# A nanobody against a four-helix bundle protein from Luteitalea

A small serine, set in a loop of the target, lay surrounded by side chains from the starting nanobody's CDR1 and CDR3. The target was a four-helix bundle protein from an unclassified Luteitalea. Nothing was tested at the bench: all structures and effects on binding are a model's predictions.

Target sequence: MLRTLGMGIVRTYQDLEVWQTSIELAVDITRLANQLPQSELYALGLQLRRAAISVPSNIAEGYGRSTRPEYVRFLRIARGSNAEVSSLLIIATRLGYLSEARAARTRETNDRIAAMLTRLLQTLEGR

Starting nanobody: DVQLQESGGGLVQAGGSLRLSCAASGSVDDLFMMGWWRQAPGKEREFVARIILGIYAELADSVKGRFTISIDSAENTLALQMNRLKPEDTAVYYCFASDDDRYWGQGTQVTVSS

Structure prediction before any mutation:
């Protein structure tokens, strides 16, 4: 039985749910960082933006690689940046820059990304 | 170690079709990626089409709409259906596969005459 893939549309990393969700989070965090006090713009704000942008960037980079270990390597970097976002959100919350509700929604999205990355890594590493 | 063997190349007139096949020594369902690259004389090897995890297919812009990539698990082969061939598609076509390592076939010549 011949199995045809692609369904007539080119599939790319942009079709990955984890990438799409991480882009949404990166945009949300960038807007959050722009609302921080001016003293944090190039401190906590910069760290937040860099960590959040790094997640989808490394997912895309891994997708462009041609072996399983290369893909795993970049997904692990993405997972590390995802964890950094979580830590920075806790800092921002304790400093009073985020309301409880705002922090919870952003954290929930970040946790979904973490879960997706973990599942993808388990699939790739268990093979 | 995976061994790859291409077949189906040849001479065809512009506008014609060819179907390339790549037989693998191990199960195609266990590989991370399979695909096709091509190399014209004097040029670097370039991407044509690939399948990742047996699910995600990607084709180069230059062949999109004309080429289709597929896996036949029963025959344990990767296929490339090439339609509406153009002289610029003339190249040696290499089968590629990977898991922890990369594997290349020896290539099959496709020549498209005007």
């Amino acid at each position: 039985m011949l199995r045809t893939l692609g369904m007539g549309i080119v599939r790319t990393y942009q079709d990955l749910e984890v990438w799409q969700t991480s882009i949404e989070l990166a945009v949300d965090i960038t807007r959050l960082a722009n609302q921080l006090p001016q003293s944090e713009l190039y401190a906590l704000g910069l760290q937040l933006r860099r960590a959040a942008i790094s997640v989808p960037s490394n997912i895309a980079e891994g997708y462009g690689r041609s072996t399983r270990p290369e893909y795993v390597r970049f997904l692990r970097i993405a997972r590390g940046s995802n964890a950094e976002v979580s830590s920075l959100l806790i800092i921002a919350t304790r400093l009073g820059y985020l309301s409880e509700a705002r922090a919870a929604r952003t954290r929930e999205t970040n946790d979904r990304i973490a879960a997706m990355l973990t599942r993808l890594l388990q699939t790739l590493e268990g093979r | 170690d995976v061994q790859l063997q291409e077949s189906g190349g040849g001479l065809v007139q512009a506008g014609g079709s060819l179907r390339l096949s790549c037989a693998a020594s191990g199960s195609v369902d266990d590989l991370f990626m399979m695909g096709w690259w091509r190399q014209a004389p004097g040029k670097e090897r370039e991407f044509v089409a690939r399948i990742i995890l047996g699910i995600y297919a990607e084709l180069a812009d230059s062949v999109k709409g004309r080429f289709t990539i597929s896996i036949d698990s029963a025959e344990n082969t990767l296929a490339l259906q090439m339609n509406r061939l153009k002289p610029e598609d003339t190249a040696v076509y290499y089968c590629f596969a990977s898991d922890d390592d990369r594997y290349w076939g020896q290539g099959t010549q496709v020549t498209v005459s005007s």

Numbering runs sequentially along each chain, not by an antibody scheme. The serine was the target's Ser66, and the binder's CDR2 lay nearby, along the target's N-terminal loop. Each mutant was compared with the parent sequence, meaning the best design up to that point.

## CDR2 between the N-terminal loop and C-terminal helix

The Ile51 to Tyr mutation was predicted to enhance affinity. Ile51 had made no steady contact, whereas the larger tyrosine reached the target's Leu5. The binder's Ile52 lost contact with target Tyr63, but its Ile55 settled against Leu120, Thr123 and Leu124 on the target's C-terminal helix. The gain may therefore have been partly indirect. Tyr51 was carried forward.

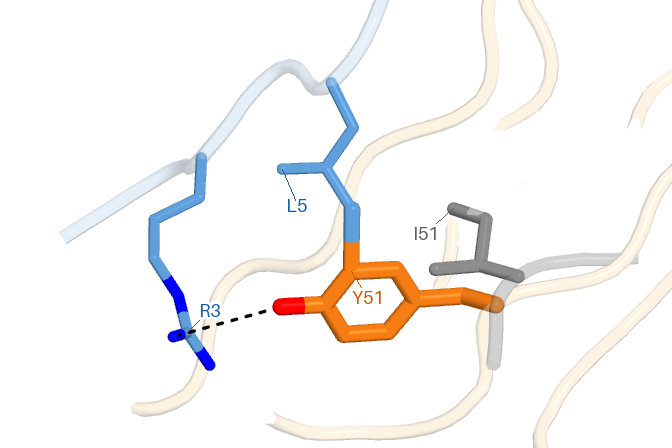
Ile51 to Tyr near target Arg3 and Leu5, with the old side chain gray, the new one orange and target residues blue. Throughout, dashed lines are the polar contacts of just the one model drawn; the discussion ignores those that don't recur across predictions.

The Ile55 to Leu mutant was predicted to bind more strongly, and it became the parent sequence. Both isomers touched the target's Leu120, Thr123 and Leu124, so the contacts alone did not explain the gain. Leucine branches farther from the backbone and may have fitted this largely nonpolar patch more comfortably.

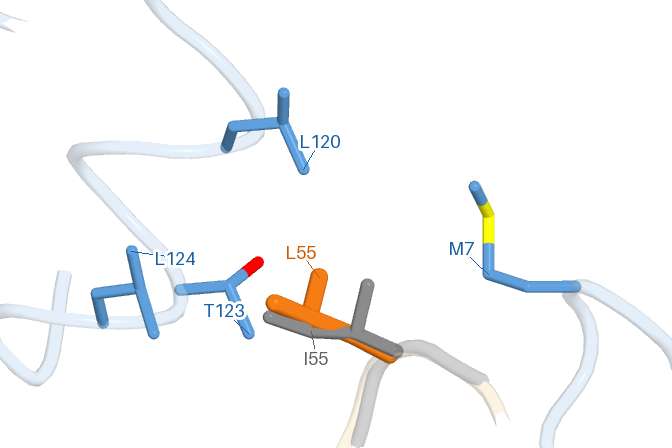
Ile55 to Leu beside target Met7, Leu120, Thr123 and Leu124.

## The edges of CDR2 and CDR3

Together, Gly54 to Arg, Leu59 to Ile and Asp100 to Glu were affinity-neutral in the model. Gly54 had only grazed the target. The arginine hydrogen-bonded to the backbone of target Thr123 and lay against Arg127, but also approached the like-charged Arg68, possibly offsetting any benefit. Positions 59 and 100 kept their contacts, and the parent sequence stood.

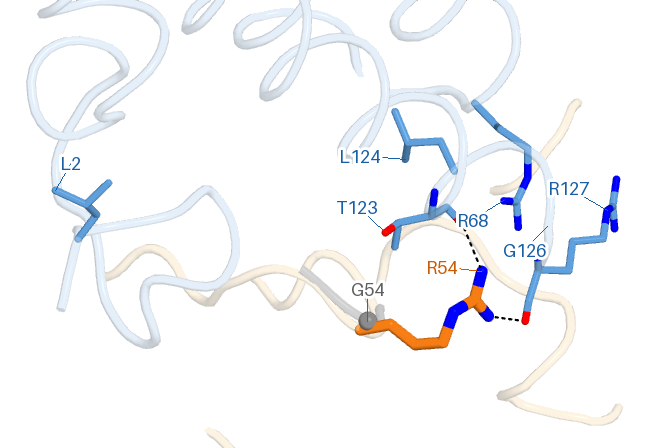
Gly54 to Arg among target Arg68, Thr123, Leu124 and Arg127.

With Asp100 to Glu alone, in CDR3, engagement was expected to be preserved. Either acid rested on the target's Pro69, suggesting that the extra length mattered little. The binder's Asp99 gained a salt bridge to target Arg68 without evident benefit, and Asp100 stayed.

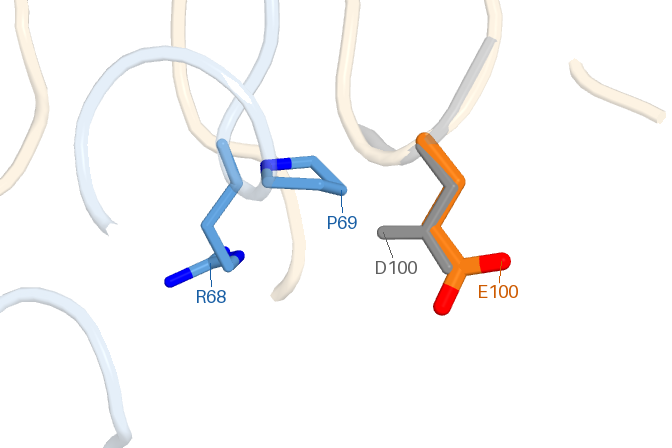
Asp100 to Glu beside target Arg68 and Pro69.

## The helix patch and the backbone pairing

The sequence containing Leu55 to Tyr was predicted to bind far more loosely and was set aside. Of leucine's target partners, tyrosine kept Leu120 but lost Thr123 and Leu124. The backbone hydrogen bond between binder Ala57 and target Gly8 also disappeared. The rigid ring was probably too bulky to sit there without disturbing the loop.

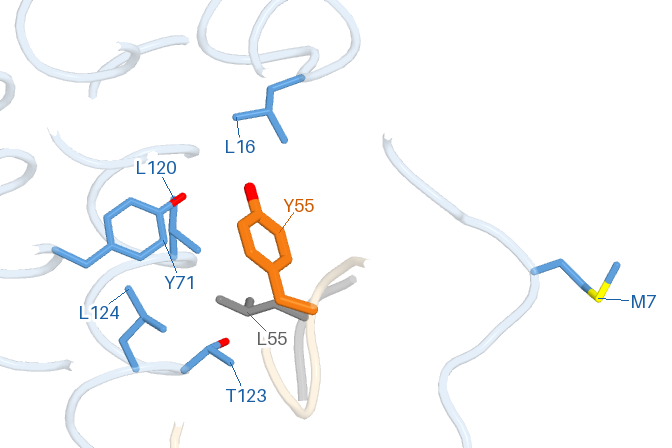
Leu55 to Tyr among target Leu16, Tyr71, Leu120, Thr123 and Leu124.

In the model, the Leu59 to Ile mutant performed on par with the parent sequence and was not retained. Isoleucine added contact with target Ile9 and kept the hydrogen bond to Val10. That bond joined backbone to backbone, which may explain why either side chain served.

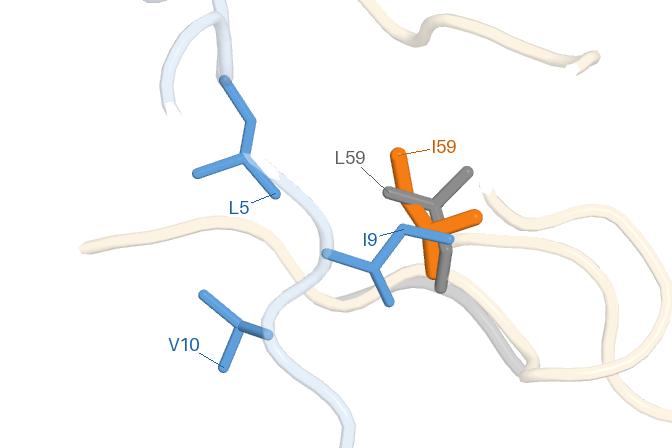
Leu59 to Ile near target Leu5, Ile9 and Val10.

Mutating Leu55 to Thr reduced predicted affinity, so leucine stayed. Threonine still touched the target's Leu120 and Thr123 but no longer reached Leu124. Being shorter and more polar, it presumably covered the patch less well.

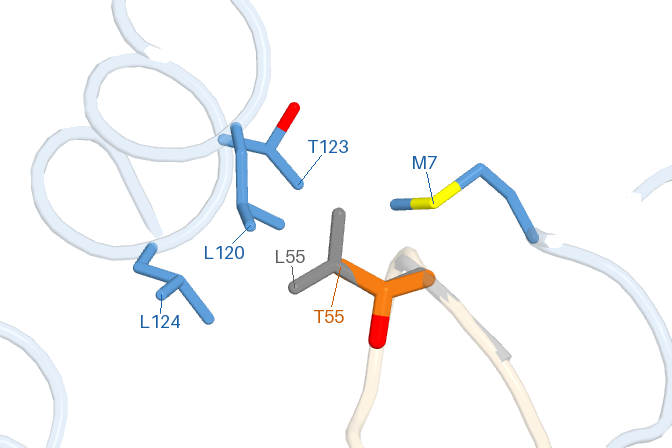
Leu55 to Thr facing target Leu120, Thr123 and Leu124.

A mutant combining Leu55 to Gln, Glu58 to Ile and Leu59 to Gln was predicted to bind much less strongly and was discarded. It could not be placed reliably on the target, leaving its contacts unknown. In the parent sequence, Glu58 had lain against the target's Val10, Arg11 and Tyr63 and hydrogen-bonded to that tyrosine, which an isoleucine side chain cannot do. Polar glutamine on the helix patch was another plausible cost, but the effects could not be separated.

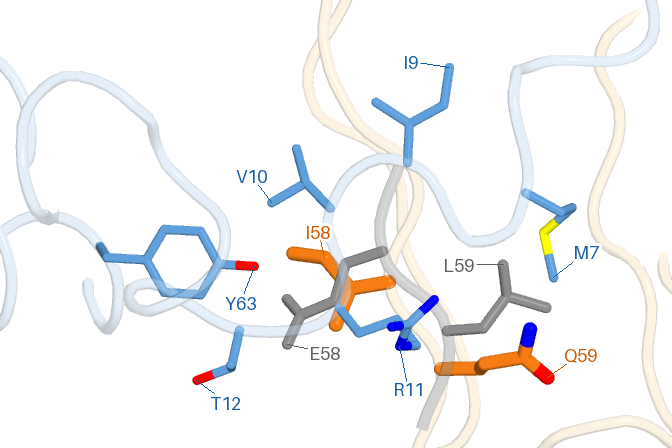
Glu58 to Ile and Leu59 to Gln near target Ile9, Val10, Arg11 and Tyr63.

## Across the CDR2 loop

The combination of Tyr51 to Ile, Gly54 to Arg and Leu59 to Ile was an affinity-enhancing change in the model, and all three entered the parent sequence. The restored Ile51 now touched target Leu5, as tyrosine had, and Ile59 kept the backbone bond to target Val10. Arg54 sat near the target's Arg68 and Arg127, where repulsion would be expected, so the contacts offered no clear explanation. Arg54 and Ile59 had earlier been neutral alongside Tyr51 and Glu100, suggesting that context mattered.

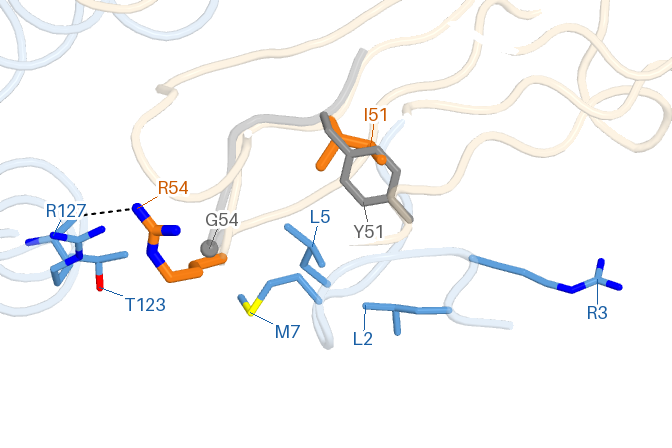
Gly54 to Arg and Tyr51 to Ile near target Leu5, Thr123 and Arg127.

With Leu55 to Gly, Ala57 to Thr and Arg102 to Lys, engagement was expected to be severely impaired, and none was kept. No dependable binding arrangement emerged. Glycine removed the side chain covering the helix patch, while threonine added bulk where Ala57 had paired with the backbone of target Gly8 and Val10. In CDR3, lysine may have struggled to reproduce arginine's hydrogen bond to target Ser66 and salt bridge to Glu70. Any of these could have contributed.

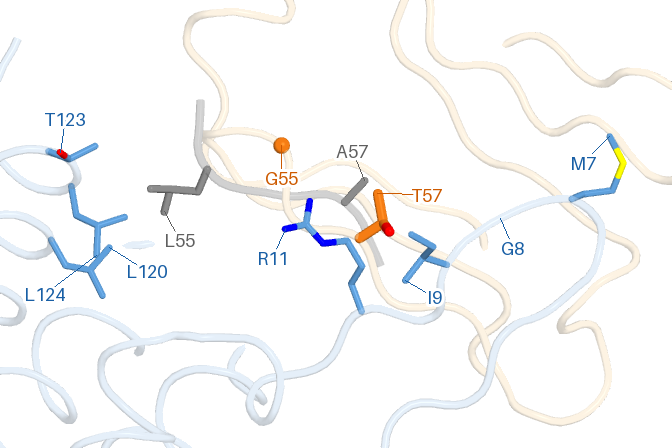
Ala57 to Thr and Leu55 to Gly near target Gly8, Ile9, Leu120 and Leu124.

The mutant carrying Leu31 to Gln, Ile51 to Tyr and Glu58 to Asp was predicted to bind far more loosely and was dropped. Position 31, in CDR1, still only brushed target Arg68. Tyr51 traded contact with target Leu5 for a hydrogen bond to the backbone of Arg3. The shorter Asp58 kept its hydrogen bond to target Tyr63 but no longer packed against it, and binder Ala57 lost its bond to target Gly8. New salt bridges from binder Asp99 to target Arg68 and Arg127 evidently did not compensate.

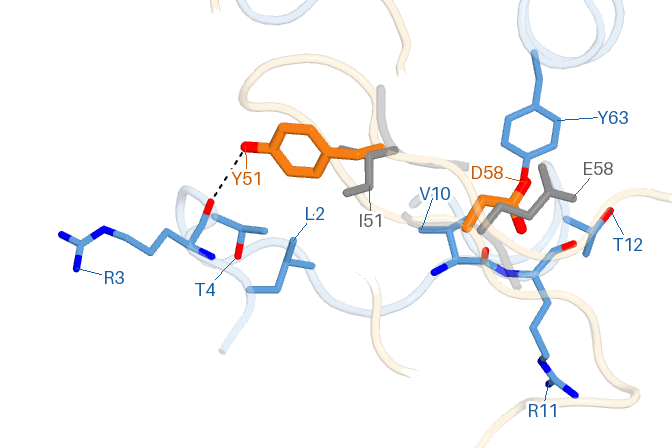
Glu58 to Asp and Ile51 to Tyr near target Arg3, Val10, Arg11 and Tyr63.

## CDR3 on the Ser66 loop

In the model, Phe96 to Ala with Asp99 to Glu and Asp100 to Glu performed far worse than the parent sequence, which stood. The mutant had no trustworthy placement. Phe96 had pressed on the target's Ser66, and Asp99 had made a backbone bond to its Arg68. Because Glu100 alone had been neutral in an earlier background, suspicion fell on losing the ring or lengthening residue 99, though neither was tested alone.

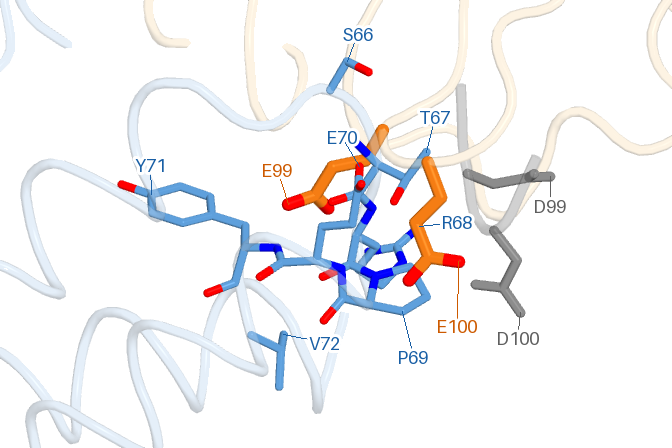
Asp100 to Glu and Asp99 to Glu, laid onto the earlier design's pose, near target Ser66, Arg68 and Pro69.

## CDR1 and CDR2 near Arg68 and Arg127

Combining Asp30 to Ser, Arg54 to Gly and Leu55 to Ile sharply reduced predicted affinity, and the mutant was rejected. Ser30 kept a backbone bond to target Arg68 but lacked aspartate's salt bridge to Arg127. Gly54 made no steady contact, and Ile55 left the helix patch, merely grazing target Met7. The bonds from binder Ala57 to target Gly8 and binder Asp61 to target Arg11 also broke, suggesting a wider shift attributable to no single mutation.

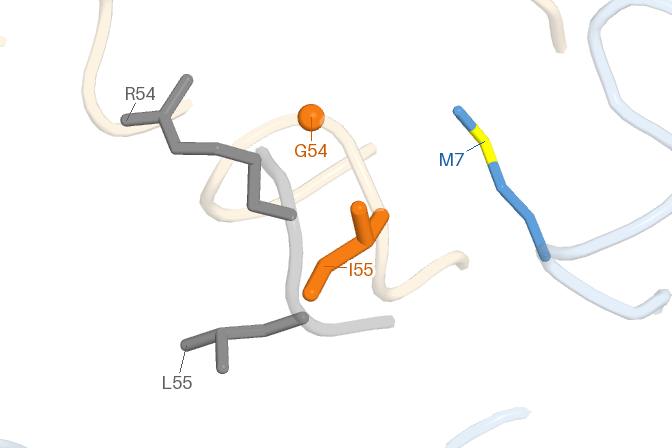
Leu55 to Ile and Arg54 to Gly near target Met7, with the old binder laid onto the new pose.

The Arg54 to Met mutant was predicted to bind less strongly, so arginine stayed. Methionine removed the positive charge near the target's Arg68 and Arg127, yet made only glancing contact with its Arg3, Met7 and Thr123. Arginine apparently contributed something here that the contacts did not reveal.

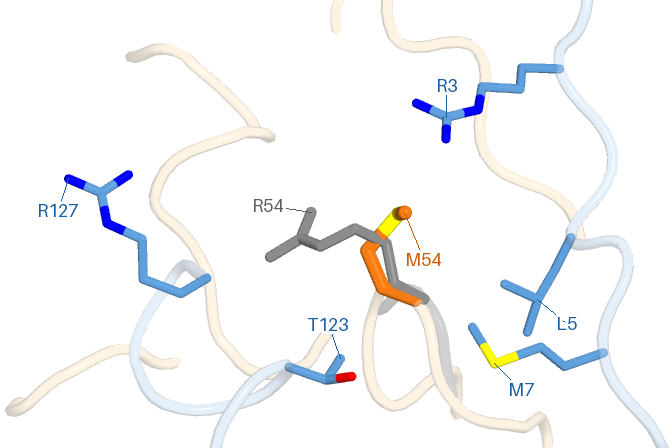
Arg54 to Met near target Arg3, Met7, Thr123 and Arg127.

Leu31 to Val was a strongly affinity-reducing change in the model and was not kept. Both residues only brushed target Arg68, so direct contact did not account for the loss. Leucine may instead have supported the shape of CDR1, which would also fit the poor result of the mutant containing Gln31.

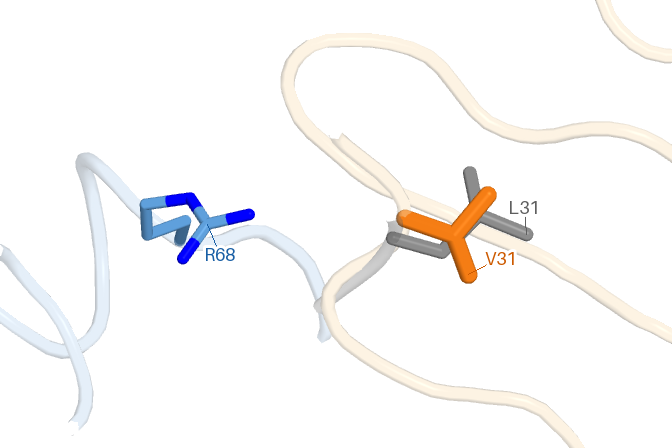
Leu31 to Val beside target Arg68.

## What this target wants from a binder

The best design differed from the start by Gly54 to Arg, Ile55 to Leu and Leu59 to Ile. It was predicted to bind far better, although confidence in its modelled interface was moderate.

Final nanobody: DVQLQESGGGLVQAGGSLRLSCAASGSVDDLFMMGWWRQAPGKEREFVARIILRLYAEIADSVKGRFTISIDSAENTLALQMNRLKPEDTAVYYCFASDDDRYWGQGTQVTVSS

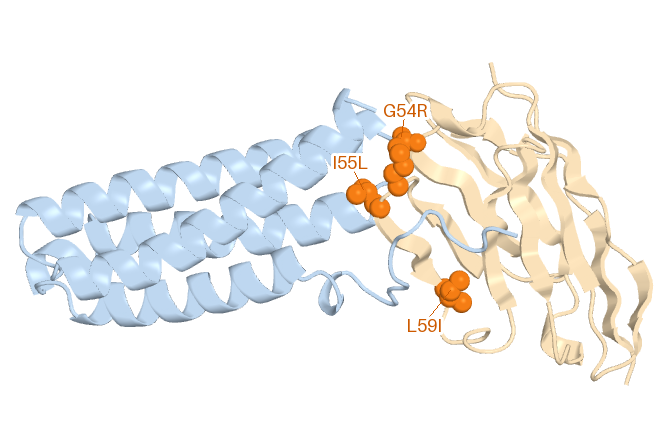
The final complex, with the target pale blue, the binder pale orange and side chains that differ from the start as orange spheres.

The predictions favored leucine at binder position 55, covering the target's Leu120, Thr123 and Leu124, over its isomer, a bulky ring or a short polar residue. They also favored designs in which binder Ala57 and residue 59 paired with the backbone of target Gly8 and Val10, with Glu58 reaching target Tyr63. Arginine was preferred to methionine at 54 despite nearby positive charge, while the choice at 51 appeared to depend on context.

Around the target's Ser66 loop, the favored design kept aromatic Phe32 and Phe96, Arg102 bridging to target Glu70, and Asp30 bridging to target Arg127, though none was mutated alone. Binder positions 59 and 100 tolerated conservative swaps. The predictions argued against mutations that uncover the helix patch or disturb the backbone pairing, and against assuming that a residue with little target contact, such as the binder's Leu31, is free to change.